The target is a SnoaL-like domain-containing protein from Actinomycetes, with the sequence: MNSDKLVNEWATAYNDQDFDRFGDLYTDDTTYECRPFGLAFTGRDAFVRHLQEYAGAVPDRKFTIKRIIADGDAIAVEFGFAGTSSGVHPGLPPAGEPVTVSFCSVLQLRGDRIASQTDYLGGQ

The starting design is an 87-residue minibinder, with the sequence: MSKEEKLEEKKKEAVKYLQEAWRELMKGEDLDPDAVDEYLSKAEKLLEEIEKEDDDELSNQYIRSVINFYRYNAGNGGLGDYFEVPN

A model of the two together, with the target as the first chain:
Amino acid sequence: MNSDKLVNEWATAYNDQDFDRFGDLYTDDTTYECRPFGLAFTGRDAFVRHLQEYAGAVPDRKFTIKRIIADGDAIAVEFGFAGTSSGVHPGLPPAGEPVTVSFCSVLQLRGDRIASQTDYLGGQ
Amino acid sequence: MSKEEKLEEKKKEAVKYLQEAWRELMKGEDLDPDAVDEYLSKAEKLLEEIEKEDDDELSNQYIRSVINFYRYNAGNGGLGDYFEVPN
């Protein structure tokens, strides 16, 4: 699969809140880590549940791809996440506050699926 | 109030303390680290109570991660590099 196509499906599924489609991009034994939070998940279901809860707390969220760098089975994606906090998630600001954050995700593929993802929370 | 409702109320209260810490952290150079630490200690105490009654380890791990992240940033200039101030 072309890396640009995979990453665009990844962002589109997340933006559409289609977490079945989103989860199908991952292996069932996917590992996830988010720095600097030190947050880590083993298994697709735990990771997808986390993302679904985060996305639900920012119902107008938009995931915008800034840059894709790929070499073989490794993909790095720089992207923006923007929306308005509903005030119900512990890692988000109070209700009505803007959420505008930048990430770099490093994806490691196994076949056509993501087997490992490490997110790096960036500065503005 | 059911056990589940009491647990959810504790989680909401912990989130409120994290939001108070967030507001202080967004003051940048004007932030009061002692105020942040007080809010985070209250959230952490509630989390310890939640952990005794709740087997949702993913939720509890996430709350702990936020506490640790905010505590780190209280000593490193707050959260202004991560969140935009509204226009």

The site centres on the target loop from Gly87 to Pro94, which meets binder helices 1 and 3. Helix 3 also covers target Pro36 to Phe41 and reaches the target helix bearing Ala46 and His50. The binder's C-terminal loop runs along target strand residues Pro98 to Val101 and touches target Leu121 and Gln124. All structures described here, and all gains, losses and ties, are computed estimates rather than measurements. Each trial makes one or more swaps in the baseline, the best binder so far.

From what the model says, p.Tyr70Trp likely has little effect on binding. At this helix 3 position, tyrosine only grazes target Pro90 and Gly91. The larger indole rests against Gly91, but binder Ser65 loses its packing on target Phe37, so the changes may offset each other. The starting design remains the baseline.

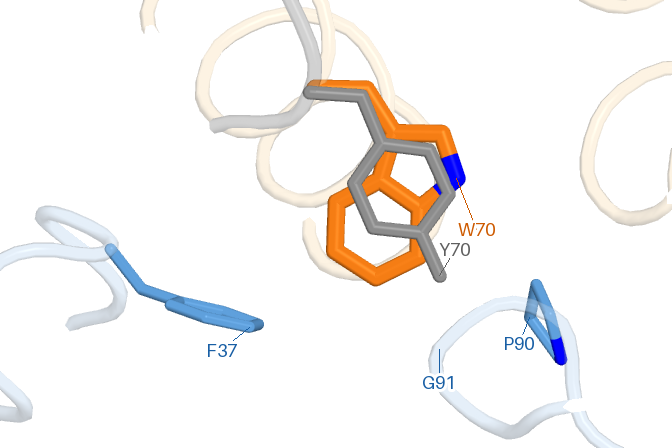
The p.Tyr70Trp swap beside target Phe37, Pro90 and Gly91, with the old side chain gray, the new one orange and target residues blue. Throughout, dashed lines are the polar contacts of just the one model drawn; a bond that most other predictions lack is treated as absent in the text.

After p.Ser65Leu, p.Asp81Lys and p.Glu84Lys, the binder is predicted to bind tighter. In helix 3, Leu65 gives up serine's hydrogen bond to the target Phe37 backbone but spreads across Phe37, Gly38 and Leu39, while binder Val66 also reaches Phe37. In the binder's terminal loop, Lys81 keeps a backbone hydrogen bond with target Gln124, and Lys84 replaces glutamate's hydrogen bond to target Thr100 with one between backbones. Binder Trp22 and Gln61 lose some packing. Added nonpolar burial and backbone pairing may both contribute, and all three swaps enter the baseline.

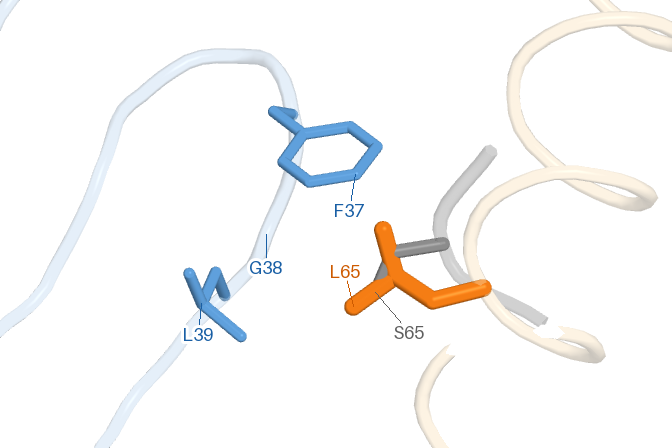
The p.Ser65Leu swap beside target Phe37, Gly38 and Leu39.

With p.Ser59His, p.Phe69Leu and p.Tyr70Gln, all in helix 3, predicted engagement of the target wanes sharply. No reliable bound arrangement emerges, so only the old contacts offer clues. Binder Ser59 skims target Glu53 and Tyr54, Phe69 lies against target Pro36 and Phe37, and Tyr70 in this baseline hydrogen-bonds to the target Gly91 backbone. Loss of the aromatic rings is a plausible cause. The swaps are discarded.

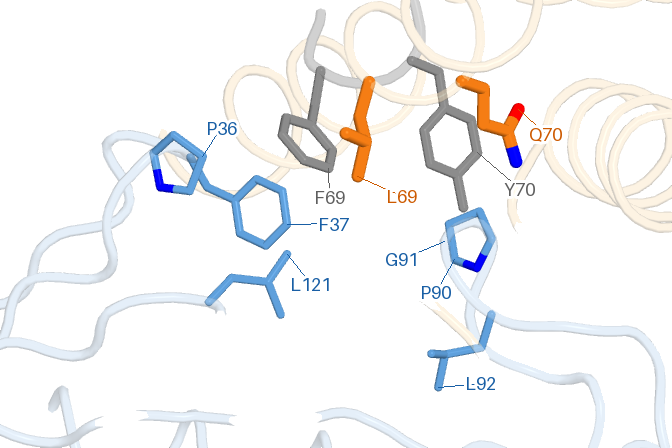
The p.Phe69Leu and p.Tyr70Gln swaps with target Pro36, Phe37, Pro90 to Leu92 and Leu121.

The p.Leu65Arg swap leaves computed binding about the same. Arginine still covers target Phe37 and Gly38, though not Leu39, and binder Asp56 regains a salt bridge with target Arg49. Arginine's aliphatic stem can probably stand in for much of leucine's surface. The baseline keeps Leu65.

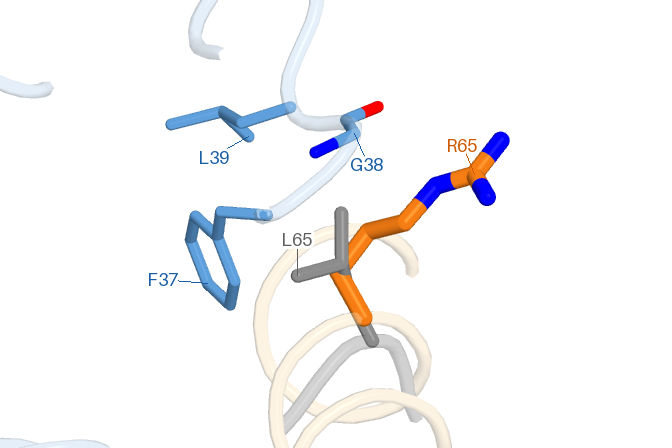
The p.Leu65Arg swap beside target Phe37, Gly38 and Leu39.

According to the model, p.Ile63Thr likely enhances binding. Isoleucine at this helix 3 position packs against target Pro90, whereas the smaller, more polar threonine hardly reaches it. The contacts do not explain the gain. Thr63 is carried forward.

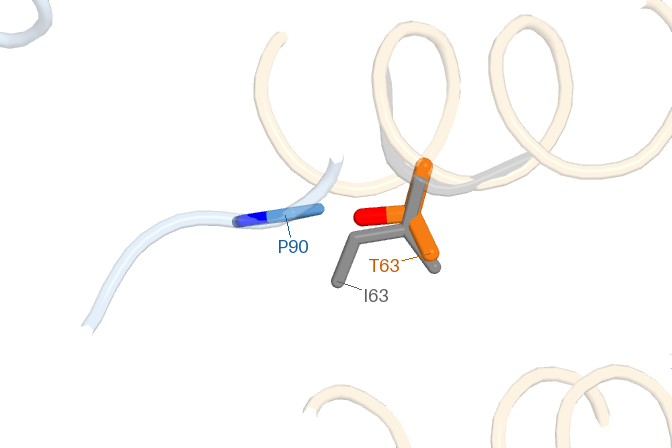
The p.Ile63Thr swap beside target Pro90.

After p.Lys84Glu, the binder is expected to bind much as before. Both residues lie against target Thr100 and make the same backbone-to-backbone hydrogen bond with it. The sign of the charge therefore seems unimportant here, and this reversion suggests that the earlier three-swap gain does not depend on Lys84. The baseline is unchanged.

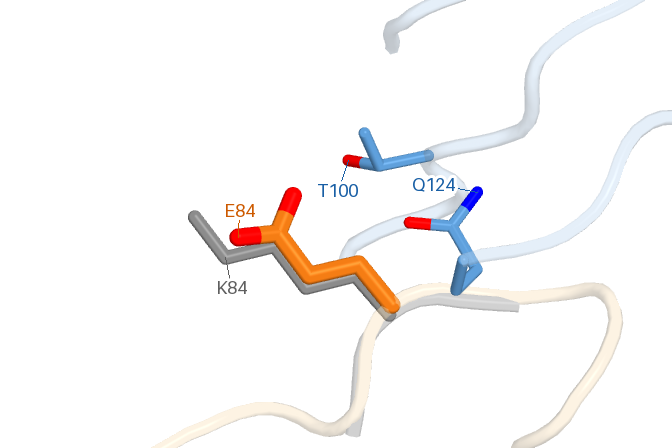
The p.Lys84Glu swap with target Thr100 and Gln124.

Engagement of the target by the p.Tyr82Met variant falls steeply in the prediction. In the binder's terminal loop, tyrosine contacts target Pro36 and Leu121, and its backbone hydrogen-bonds to target Gln124. Methionine retains only Leu121, and binder Lys84 loses its hold on target Thr100. The rigid ring may seat the whole loop in a way that a flexible chain cannot. Tyr82 stays.

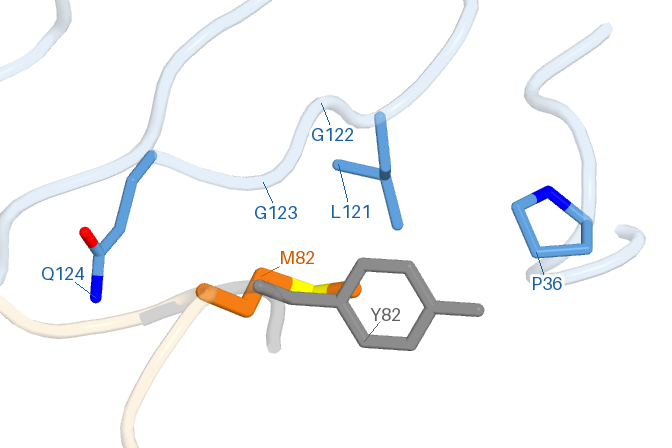
The p.Tyr82Met swap with target Pro36 and Leu121 to Gln124.

Together, p.Glu9Ala, p.Gln19Asp and p.Lys84His make predicted binding much weaker. In helix 1, position 9 has no lasting target contact either way. Binder Gln19 hydrogen-bonds to the target Gly87 backbone and rests on Pro93 and Pro94, while aspartate keeps only Pro94. Binder His84 preserves the pairing with target Thr100, but binder Val15 leaves target Pro90 and Tyr82 loses its bond to target Gln124. Aspartate, shorter and unable to donate a side-chain hydrogen bond, is a suspect, although the trial does not isolate it. None is kept.

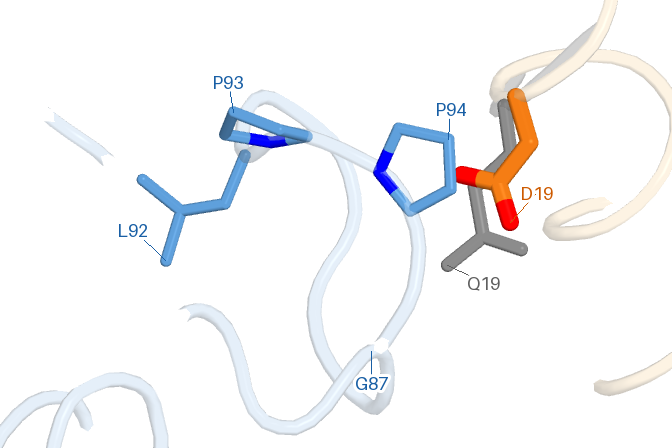
The p.Gln19Asp swap with target Gly87, Leu92, Pro93 and Pro94.

The model indicates that p.Leu58Gln with p.Gly75Arg likely strengthens binding. In helix 3, Leu58 only brushes target Phe41 and Ala46, whereas glutamine settles on both and hydrogen-bonds to the Ala46 backbone. Binder Asp56 forms its salt bridge with target Arg49, and binder Tyr62 bonds to the target Pro90 backbone. An amide may suit this spot because it can both pack and bond. Position 75 makes no persistent target contact, but an indirect contribution remains possible. Both swaps join the baseline.

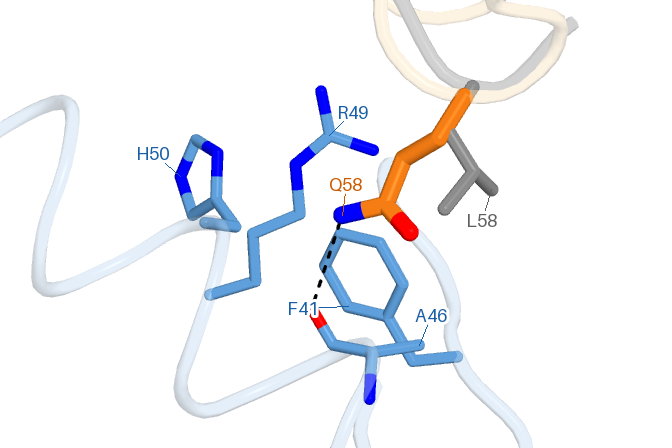
The p.Leu58Gln swap with target Phe41, Ala46, Arg49 and His50.

After p.Val15Phe, p.Gln19Asn and p.Phe69Gln, the binder is predicted to bind far more loosely, and it cannot be placed with confidence. In the baseline, Val15 meets target Pro90, Gln19 meets target Gly87, Pro93 and Pro94, and Phe69 covers target Pro36 and Phe37. Crowding at Pro90 or a polar group on the Phe37 patch could be responsible. The baseline stands.

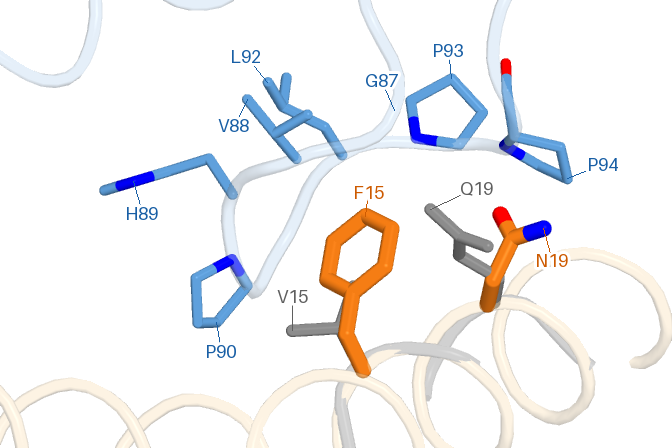
The p.Gln19Asn and p.Val15Phe swaps, laid onto the earlier design's pose, with target Gly87 to Pro90 and Leu92 to Pro94.

Modelled engagement by the variant carrying p.Asp37Leu, p.Leu47His and p.Tyr70Trp declines. Binder Trp70 again lies on target Gly91, but binder Tyr62 loses its hydrogen bond to target Pro90, and Val66 its packing there. Positions 37 and 47, in helix 2, have no stable contact with the target. Since p.Tyr70Trp alone is neutral in the starting design, the helix 2 swaps may disturb the binder's own fold. All three are dropped.

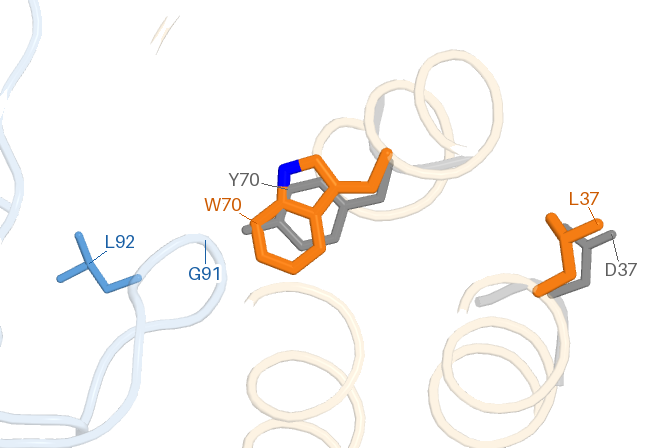
The p.Tyr70Trp and p.Asp37Leu swaps, shown with target Gly91 and Leu92.

Combining p.Val15Ile, p.Tyr62His and p.Lys84Arg makes computed binding weaker. Binder Ile15 reaches target His89 as well as Pro90. In helix 3, His62 keeps tyrosine's contacts with target Phe37, Leu39, His50 and His89, but neither packs against nor bonds to Pro90. Binder Arg84 leaves target Thr100 for Gln124, and links to target Ala46 and Arg49 disappear. Either the smaller ring or the lost backbone pairing could explain the decline. The swaps are not retained.

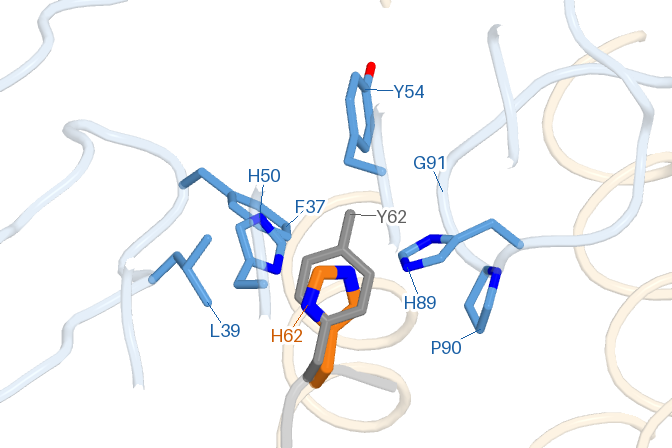
The p.Tyr62His swap among target Phe37, Leu39, His50, Tyr54 and His89 to Gly91.

From what the model says, p.Gln19Tyr, p.Tyr62Glu and p.Thr63Phe together likely diminish binding greatly. The variant yields no dependable complex. Glutamate puts a charge where binder Tyr62 lies among target Phe37, Leu39 and Pro90, which is probably costly. The bulky rings at binder positions 19 and 63 may also crowd the target's proline-rich loop. The baseline is unchanged.

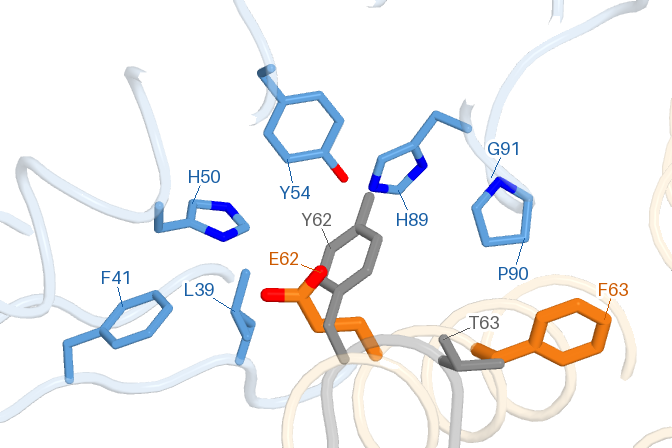
The p.Tyr62Glu and p.Thr63Phe swaps with target Leu39, Phe41, His50, Tyr54 and His89 to Gly91.

After p.Val15Ile, p.Gln19Asn and p.Gly80Arg, the binder is expected to bind tighter. Ile15 extends valine's contact with target Pro90 to Val88 and His89. Asn19 exchanges the bond to target Gly87 for bonds to the His89 and Leu92 backbones, and binder Trp22 gains target Gly91 and Leu92, although binder Tyr62 loses its bond to Pro90. Binder position 80 still only grazes target Gln124. A closer fit of helix 1 to the target loop is the likely explanation, but no single swap can be credited. All three are carried forward, including two previously discarded alongside other partners.

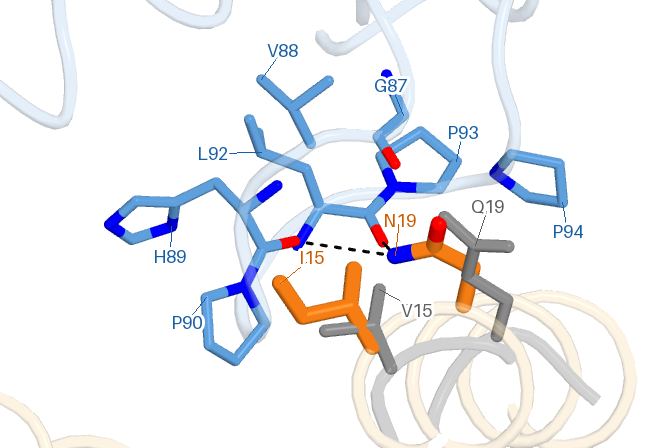
The p.Gln19Asn and p.Val15Ile swaps with target Gly87 to Pro90 and Leu92 to Pro94.

Predicted engagement by the p.Phe83Leu variant drops sharply. In the terminal loop, phenylalanine lies on target Val99 and Val101, while leucine merely skims target Thr100 and Gly123. Binder Asn19 also loses its hydrogen bonds to the target loop. Hydrophobicity alone seems insufficient, and the ring's reach and flat face may be needed to cover the valines. Phe83 stays.

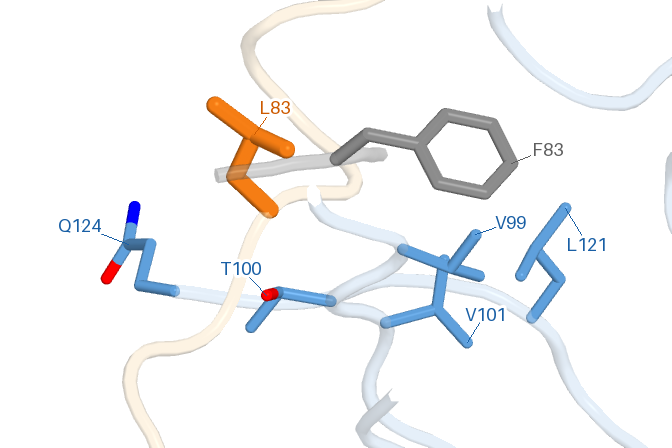
The p.Phe83Leu swap with target Val99 to Val101, Leu121 and Gln124.

The pair p.Asn19His and p.Gln58Tyr makes modelled binding weaker. His19 keeps the bond to the target Leu92 backbone but not to His89, and binder Ile15 slips off target Val88 and His89. Tyr58 trades packing and bonding at target Ala46 for contact with His50 and Glu53, including a hydrogen bond to His50. The rings apparently match the target backbone less well than the amides do, though their effects cannot be separated. Neither is kept.

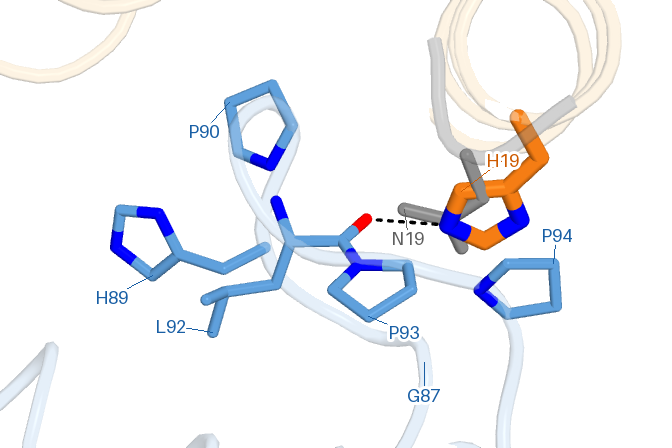
The p.Asn19His swap with target Gly87, His89, Pro90 and Leu92 to Pro94.

By the model's estimate, p.Lys84Thr likely diminishes binding. Threonine keeps the packing and backbone pairing with target Thr100 and adds a hydrogen bond to target Gln124. However, binder Phe83 loses target Val99, binder Gln58 loses target Arg49, and binder Asn19 no longer bonds to target His89. The β-branched side chain may shift the loop in a way that lysine and glutamate do not. Lys84 remains.

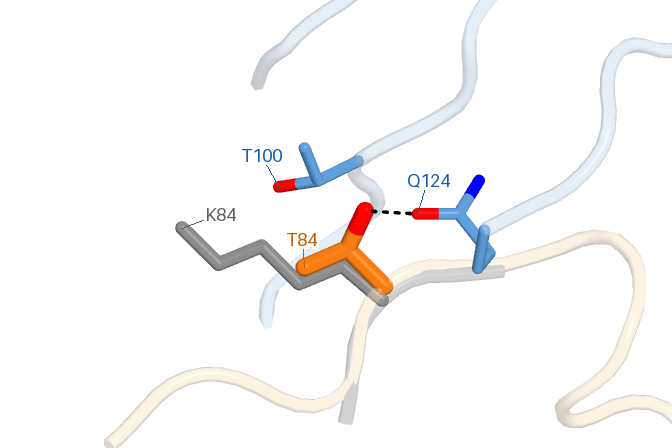
The p.Lys84Thr swap with target Thr100 and Gln124.

After p.Gln58Asp and p.Phe69Asp, the binder is predicted to bind far more loosely, with no trustworthy placement on the target. Aspartate cannot donate the hydrogen bond that binder Gln58 makes to the target Ala46 backbone, and it is a poor substitute for a ring against target Pro36 and Phe37. Either loss could contribute, and both swaps are rejected.

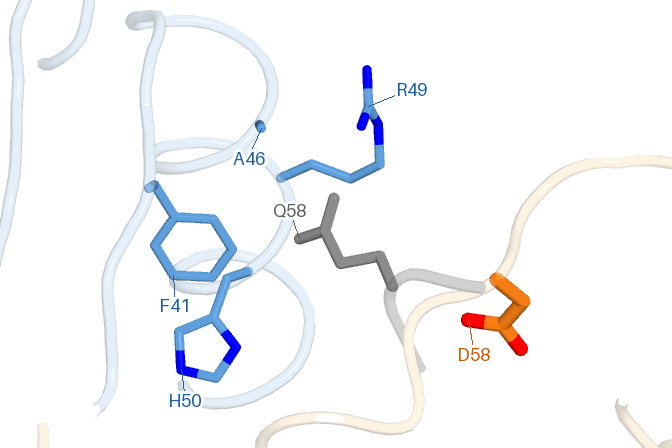
The p.Gln58Asp swap with target Phe41, Ala46, Arg49 and His50.

The best design overall carries p.Val15Ile, p.Gln19Asn, p.Leu58Gln, p.Ile63Thr, p.Ser65Leu, p.Gly75Arg, p.Gly80Arg, p.Asp81Lys and p.Glu84Lys. It is predicted to bind far better than the starting design, through a confidently modelled interface. Its sequence is: MSKEEKLEEKKKEAIKYLNEAWRELMKGEDLDPDAVDEYLSKAEKLLEEIEKEDDDEQSNQYTRLVINFYRYNARNGGLRKYFKVPN

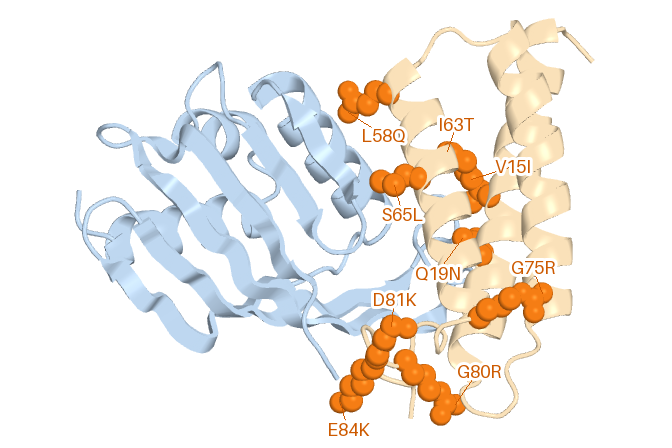
The whole final complex, with the target pale blue, the binder pale orange and side chains that differ from the start as orange spheres.

Against this target, the predictions favor nonpolar packing combined with hydrogen bonds to exposed backbone. At the target's proline-rich loop, they favor a branched aliphatic residue at binder position 15 and an amide at 19, with Ile15 and Asn19 succeeding together. Binder Leu18, Trp22 and Arg23 complete this face but are untested.

In helix 3, the favored arrangement has Tyr62 spanning target Phe37, His50 and Pro90, and Phe69 covering target Pro36 and Phe37. Every variant replacing either ring fares worse, although always with other swaps present. Binder position 65 accepts leucine or arginine, position 63 does better with threonine than isoleucine, and glutamine at 58 reaches the target Ala46 backbone.

The clearest single-swap evidence comes from the binder's terminal loop, where the predictions favor Tyr82 against target Pro36 and Leu121, and Phe83 against target Val99 and Val101. Binder position 84 pairs with target Thr100 through its backbone and tolerates lysine or glutamate better than threonine. The predictions argue against replacing the aromatics at binder positions 62, 69, 82 and 83 and, less directly, against aspartate or bulky rings at the amide positions 19 and 58.